Designing a small helical binder for an N-acetyltransferase domain

A patch of proline, isoleucine and aromatic rings lies among charged side chains and exposed backbone groups. A binder must cover the oily surface while compensating any polar group it takes away from water. This is the problem posed by a site on an N-acetyltransferase domain-containing protein from Acidobacteriaceae. Every structure and outcome here is computed, and none comes from a binding measurement.

Target sequence: MMNNDPSQKLMGRFKIEREGQISYLAYEIDGHKSISLLHTKVAPALRSRGIATELAQMAFEYAKENHLKVEIICPFVYHFLNKHPEYKPLVRTSSAYNPAASTNSR

Starting binder, 67 residues: EEELFADLDEDMLAFIEMIGGNYEEGFRRFRRENAELMSERAARHFRRYYRRFKRLYARLRARFRRR

In silico complex, binder last:
Amino acid sequence: MMNNDPSQKLMGRFKIEREGQISYLAYEIDGHKSISLLHTKVAPALRSRGIATELAQMAFEYAKENHLKVEIICPFVYHFLNKHPEYKPLVRTSSAYNPAASTNSR
Amino acid sequence: EEELFADLDEDMLAFIEMIGGNYEEGFRRFRRENAELMSERAARHFRRYYRRFKRLYARLRARFRRR
């Protein structure tokens, strides 16, 4: 039995069940502030039906409703954003934007 | 055979589509275009995907050359 830290991560999967097959997008919520989208698995028999797109849409709508910023880990979600740029504002910007920032140009 | 294709999950397929056939140039472009949205954790994971892809690609090429 593992000890629980005060700053717990919540782990889960957005799921779609169709024709007895489960497809999912795995996620992790950290500190009530962000959701990390980890990987996508579509049942092989159901490929090419837009299920991975539905899962990504579920994830972004969930993040919007719960005021979470999105960290994208899984490649499919980047692919999704190329086609749905309206969700880009929900994505957490990288630390390259604010790094050791103050060392500055002078 | 199916073990070889078991590495082709949805994420790997999307990765392949995004980087294209010239995969070294494609991966560099992908990182540049998405740098603003890519955390350090994400960058580490994409480097792992890139290594997996190179191994998979080499195996697929060897398979096709055998026959």
């Amino acid at each position: 039995m593992m000890n629980n830290d005060p700053s717990q991560k919540l782990m889960g999967r957005f799921k779609i069940e169709r024709e007895g097959q489960i497809s999912y997008l795995a996620y992790e919520i950290d500190g009530h502030k962000s959701i990390s989208l980890l990987h996508t698995k579509v049942a092989p028999a159901l490929r090419s039906r837009g299920i991975a797109t539905e899962l990504a849409q579920m994830a972004f709508e969930y993040a919007k409703e719960n005021h979470l910023k999105v960290e994208i880990i899984c490649p499919f979600v980047y692919h999704f954003l190329n086609k749905h740029p309206e969700y880009k504002p929900l994505v957490r910007t990288s630390s390259a934007y604010n790094p050791a920032a103050s060392t500055n140009s002078r | 055979e199916e073990e070889l294709f078991a590495d082709l999950d949805e994420d790997m397929l999307a990765f392949i589509e995004m980087i294209g056939g010239n995969y070294e140039e494609g991966f560099r472009r992908f990182r540049r275009e998405n740098a603003e949205l890519m955390s350090e954790r994400a960058a580490r994971h994409f480097r792992r995907y890139y290594r997996r892809f190179k191994r998979l690609y080499a195996r697929l090429r060897a398979r096709f050359r055998r026959r």

The binder's second, third and fourth helices face the site. Each round alters the current lead, the best design so far, and is judged against it.

Will D9W, F15G, N34M and S39K together let the binder engage the target more strongly? No, far less strongly, by prediction. Originally, binder Asp9 and Phe15 graze target Arg47 and Pro75, Asn34 rests against target Tyr78, and Ser39 hydrogen-bonds to target Glu71. The variant cannot be placed reliably. Glycine may destabilize the second helix, but no single substitution can be blamed.

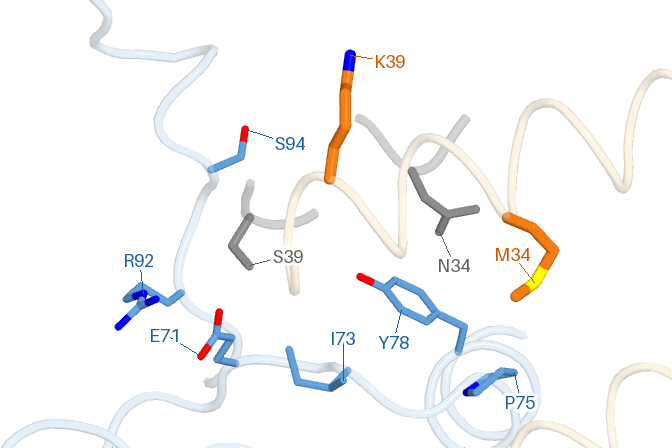
S39K and N34M, laid onto the earlier pose near target Glu71 and Tyr78, with old side chains gray, new ones orange and target residues blue. In every panel, a dashed line is a polar contact in that particular model; some don't hold up in repeat predictions, and the text doesn't count them.

Is R41M predicted to be affinity-enhancing, affinity-reducing or neutral? Affinity-reducing, in the model. Arg41, in the binder's fourth helix, forms a salt bridge with target Glu28 and lies against target Ile73. With methionine, no dependable pose emerges. It can supply nonpolar bulk but no charge, which suggests that the salt bridge matters.

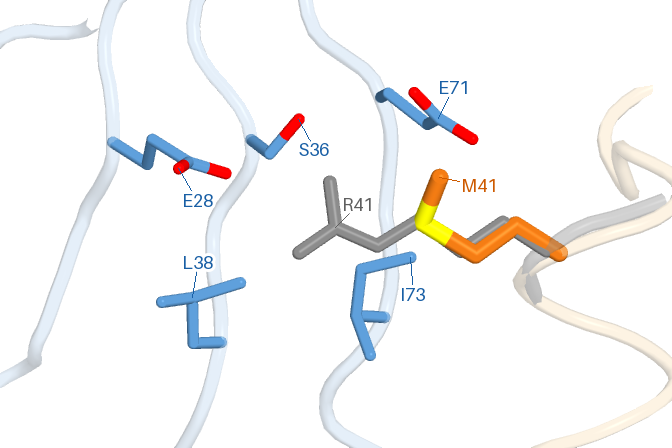
R41M with target Glu28, Glu71 and Ile73.

Briefly, what do E10S, D11Y, L37E and R41K do to predicted binding? They impair it greatly. In the lead, binder Glu10 pairs with target Arg47, Asp11 hydrogen-bonds to the backbone of target Thr40 and Phe76, Leu37 covers target Val91, and Arg41 pairs with target Glu28. The variant's placement is uncertain. Removing two carboxylates and charging a nonpolar contact could each hurt, and their effects cannot be separated.

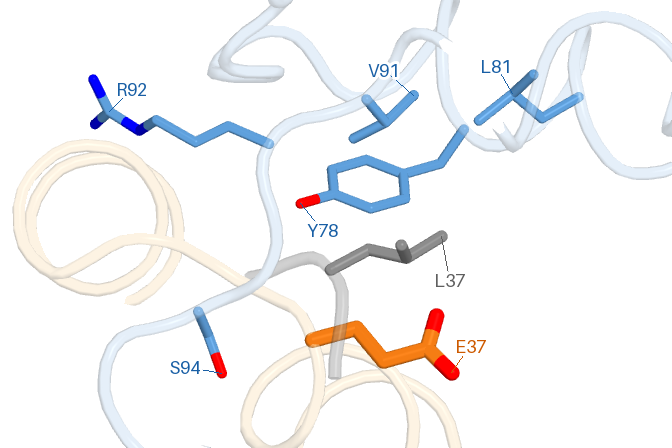
L37E, laid onto the earlier pose near target Tyr78, Leu81 and Val91.

Will F30D strengthen the binder's hold? No, the predicted hold is much weaker. Phe30, in the binder's third helix, sits against target Tyr78, whereas the aspartate variant finds no convincing pose. A charge is probably costly in this oily spot, either at the interface or within the binder's own fold.

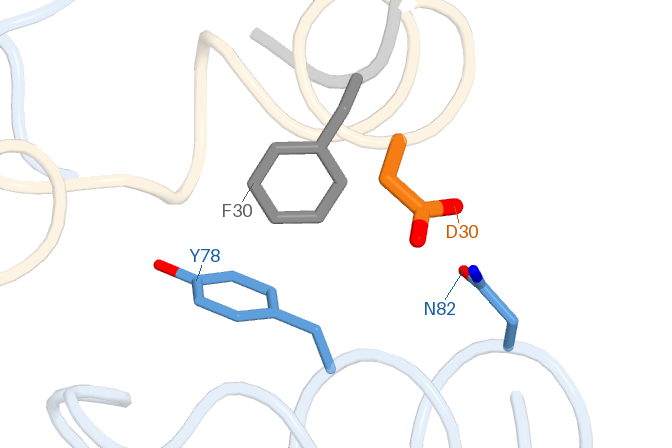
F30D with target Tyr78 and Asn82.

How does F30I classify: enhancing, reducing or neutral? Its computed effect is neutral. Isoleucine gives up the contact with target Tyr78, but binder Met38 now meets that ring, and Glu10 reaches target Ala52. Set beside aspartate, this suggests that position 30 needs nonpolar character more than an aromatic ring. Phe30 stays.

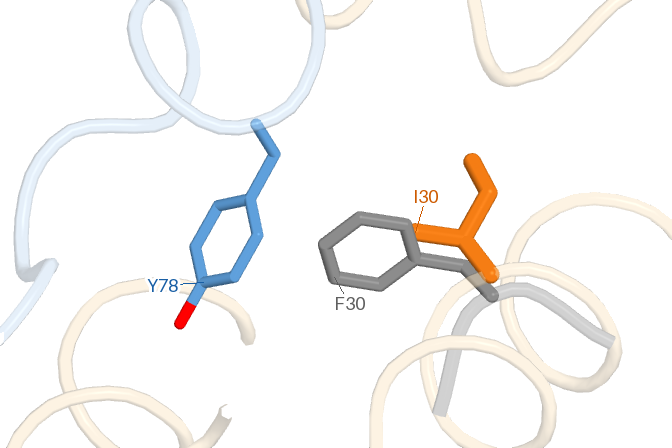
F30I with target Tyr78.

What about D11E and binding? Little effect is predicted. Asp11, in the binder's second helix, hydrogen-bonds to the backbone of target Thr40 and Phe76. Glutamate keeps only the Thr40 bond but nestles against target His39, Thr40, Cys74 and Pro75, while binder Met18 slips off Pro75. The longer acid seems to trade contacts evenly, and Asp11 stays.

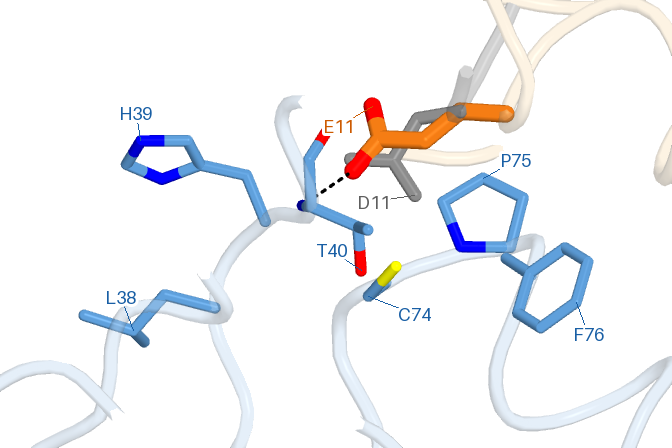
D11E with target His39, Thr40, Cys74, Pro75 and Phe76.

Will F46M let the binder engage more strongly? Yes, more strongly in the model. At this fourth-helix position, methionine touches target Pro75 and Tyr78 just as phenylalanine does. Binder Met38 also gains contact with Tyr78, while the backbone of Leu37 loses its hydrogen bond to that residue. A flexible chain may fit between the rings more easily. F46M joins the current lead.

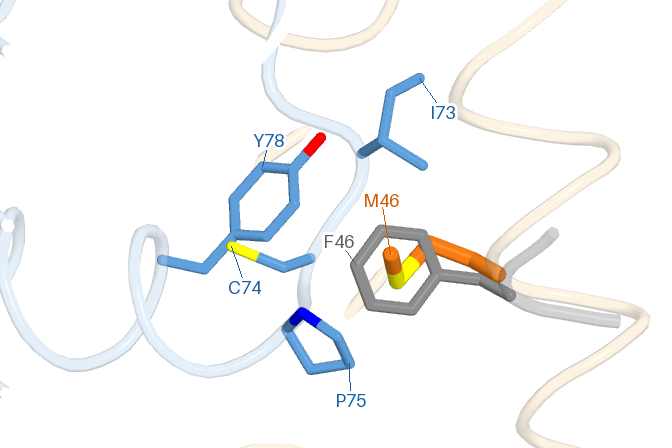
F46M with target Ile73, Cys74, Pro75 and Tyr78.

Does A42G count as affinity-enhancing, affinity-reducing or neutral? It is predicted to be enhancing. In the current lead, binder Ala42 only skims target Glu71, Ile72, Ile73 and Tyr78, and glycine skims the same residues except Tyr78. The contacts do not explain the gain. Glycine usually weakens a helix, though here it might allow a closer approach. A42G is carried forward.

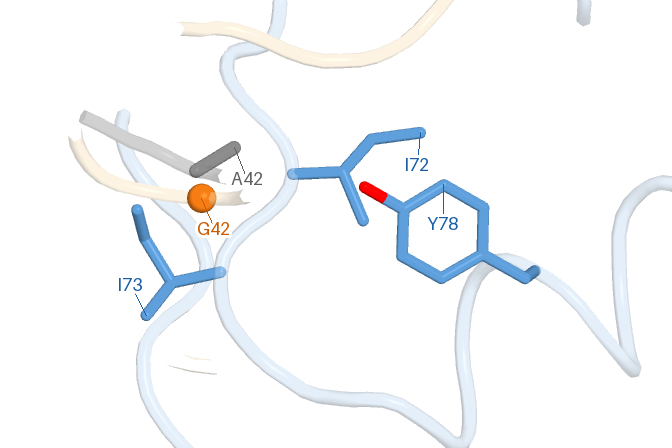
A42G with target Ile72, Ile73 and Tyr78.

In short, how do L8W, D11S, E36H and Y49L affect binding? They are predicted to impair it. Binder Trp8 lacks the backbone hydrogen bond from Leu8 to target Arg47, and Ser11 bonds to target Thr40 but no longer to Phe76. His36 remains peripheral, and Leu49 still touches target Pro75. Binder Ala14 and Glu17 lose target His79, and Met18 loses target Tyr78, despite new contacts from Leu13 and Leu37. The second helix appears to shift, with no one substitution clearly responsible.

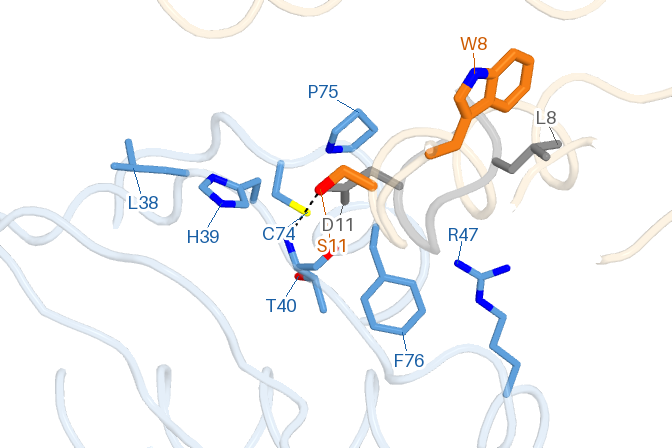
D11S and L8W with target Thr40, Arg47, Pro75 and Phe76.

Will E24A, S39T, E40P and H45E together tighten the interaction? Yes, it is predicted to tighten. Binder positions 24 and 40 make no lasting target contact before or after. Thr39 preserves serine's hydrogen bond to target Glu71, Glu45 lies against target Ile73 as histidine does, and binder Phe15 settles onto target Pro75. Proline may stabilize the start of the fourth helix, but the credit belongs to the group. All four enter the current lead.

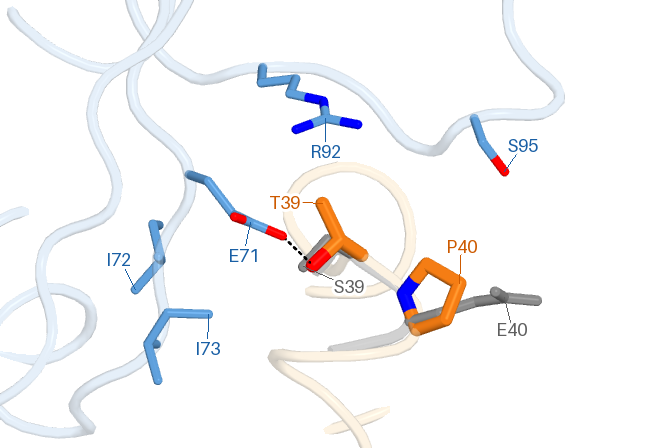
S39T and E40P with target Glu71, Ile73 and Arg92.

Is E36P enhancing, reducing or neutral for affinity? Reducing, by prediction. Glu36, in the binder's third helix, makes a backbone-to-backbone hydrogen bond with target Ser94, whereas proline merely brushes target Thr93. Proline has no amide hydrogen and restricts the backbone, so it may disturb both this bond and the helix.

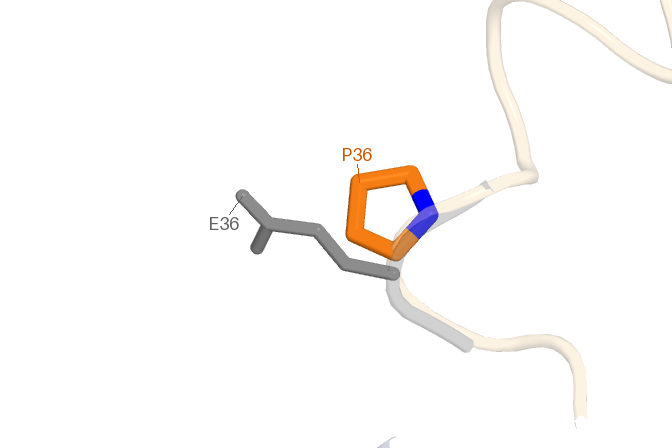
E36P, with no target residue close enough to draw.

And E25A and binding? The model says it impairs it. Neither glutamate nor alanine at this third-helix position keeps contact with the target, so the interface offers no explanation. An effect on the binder's own fold or charge is possible.

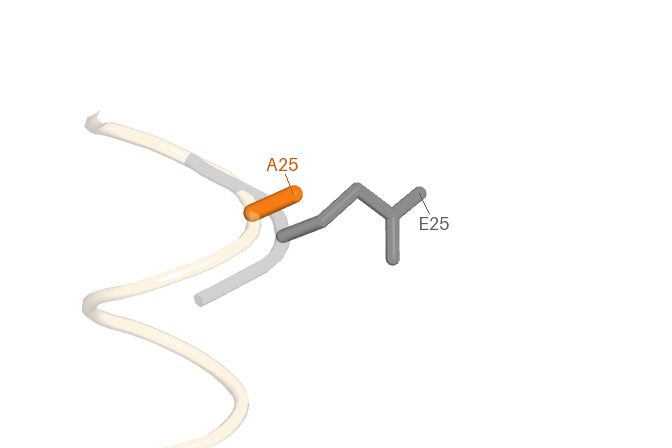
E25A, with no target residue near enough to show.

Will D11K give stronger engagement? No, predicted engagement is far weaker. Lysine only leans against target Thr40, losing aspartate's backbone bonds and its contacts with target Cys74 and Pro75. Binder Phe15 and Glu17 also let go of target Pro75 and His79, and a new backbone bond from Ala6 to target Arg47 does not compensate. Since glutamate is tolerated, the likely explanation is that backbone amides here favor a negative hydrogen-bond acceptor, which lysine's side chain cannot provide.

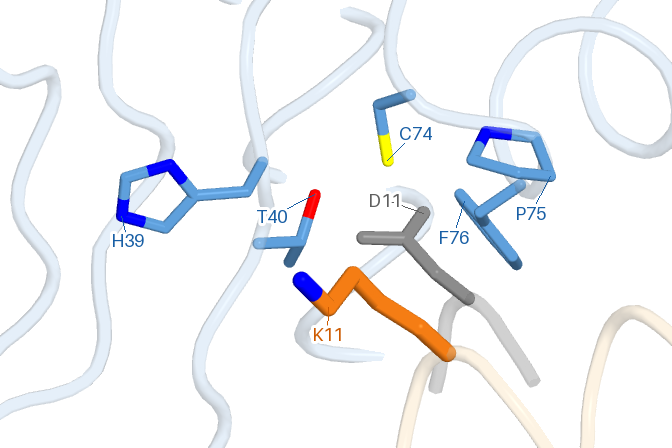
D11K with target Thr40, Cys74, Pro75 and Phe76.

Where does R65A fall: enhancing, reducing or neutral? It is predicted to be neutral. Position 65, near the end of the binder's fourth helix, stays clear of the target with either residue, and both suit a helix. The current lead is unchanged.

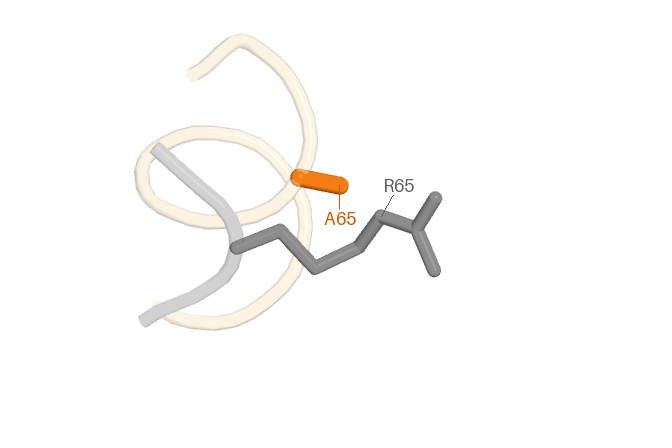
R65A, with no target residue within drawing range.

Briefly, what does L8M do to binding? Essentially nothing, in the model. Leu8, in a binder loop, hydrogen-bonds through its backbone to target Arg47, while methionine only grazes that residue. This bond alone therefore seems dispensable. Leu8 stays.

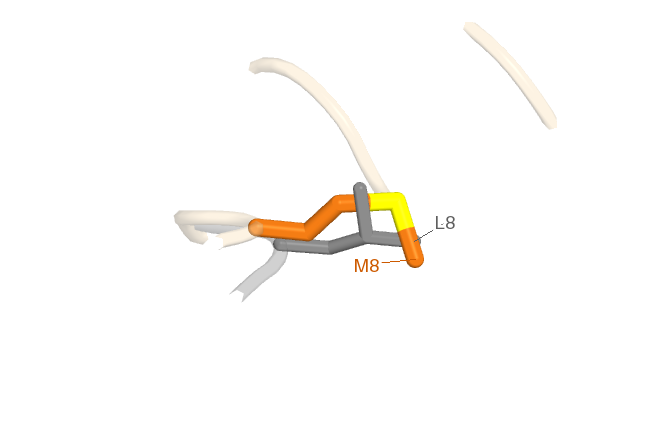
L8M, with no target residue close enough to appear.

Will F15Y, E17D, N34D and E36Q let the binder grip more firmly? No, the predicted grip is much looser. Binder Tyr15 still meets target Pro75, Gln36 keeps the backbone bond to target Ser94, and Leu13 gains contact with target Arg47. However, the shorter Asp17 loses the hydrogen bond to target His79, and Asp34 leaves target Tyr78. These losses are plausible causes, but neither is tested alone.

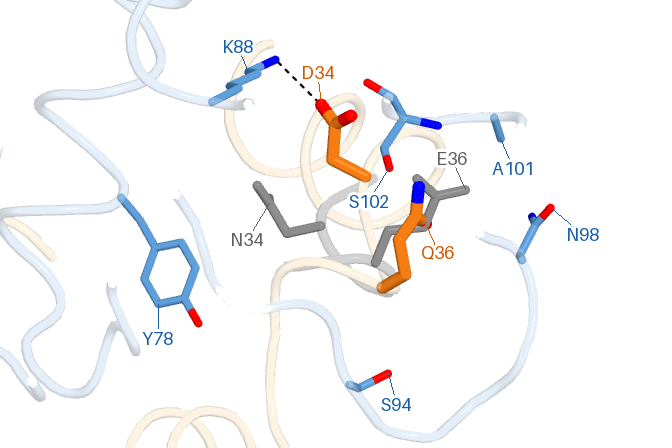
E36Q and N34D with target Tyr78, Lys88 and Ser94.

Is the combination F5Y, A14G, F30L and Y49F enhancing, reducing or neutral? Strongly affinity-reducing, by prediction. Binder position 5 stays off the target, and Phe49 still touches target Pro75. Gly14 loses alanine's contacts with target Phe76 and His79, and Leu30 misses target Tyr78. Binder Asp11 also loses target Cys74 and Phe76, and Glu17 its bond to His79. Glycine may loosen the second helix, though the round does not isolate it.

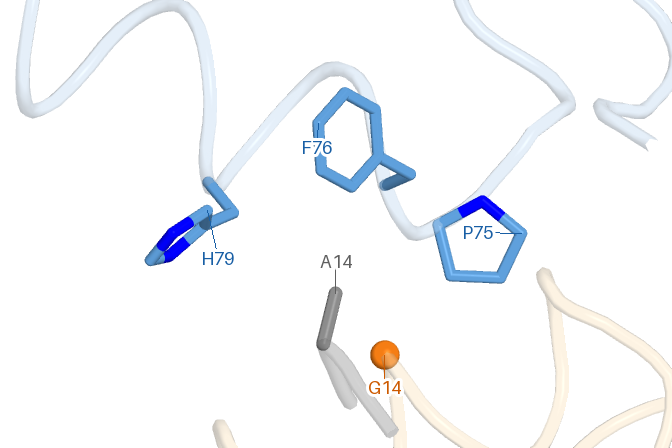
A14G with target Pro75, Phe76 and His79.

The best design overall carries E24A, S39T, E40P, A42G, H45E and F46M. It is predicted to bind far better than the start, with a confidently modelled interface.

Final binder: EEELFADLDEDMLAFIEMIGGNYAEGFRRFRRENAELMTPRGAREMRRYYRRFKRLYARLRARFRRR

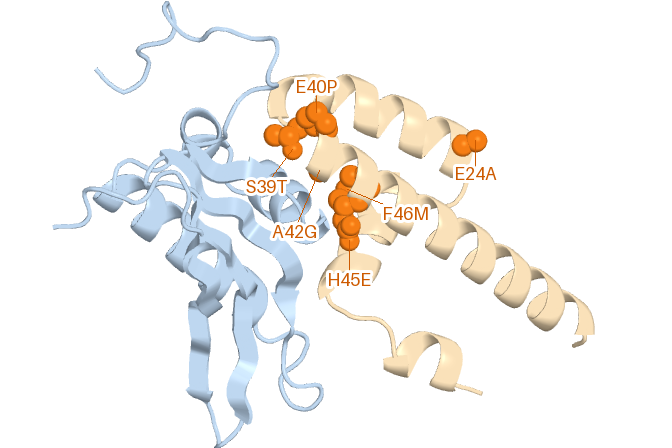
The final complex, with the target pale blue, the binder pale orange and side chains that differ from the start as orange spheres.

For this target, the predictions favor a largely nonpolar cover over Pro75, Phe76, Tyr78 and His79, supplied by binder Ala14, Phe15, Met18, Phe30, Met38, Met46 and Tyr49. They prefer flexible methionine to phenylalanine at binder position 46, glycine to alanine at 42, and a nonpolar residue at 30. Around this core they favor an acid at 11 for the target's backbone, and arginine at 41 for target Glu28 and Glu71. The best model also pairs binder Glu10 with target Arg47, Glu17 with His79 and Thr39 with Glu71, although those roles are not tested singly.

The predictions argue against lysine at binder position 11, aspartate at 30, proline at 36 and methionine at 41. They also disfavor alanine at 25, a reminder that a residue can matter without touching the target.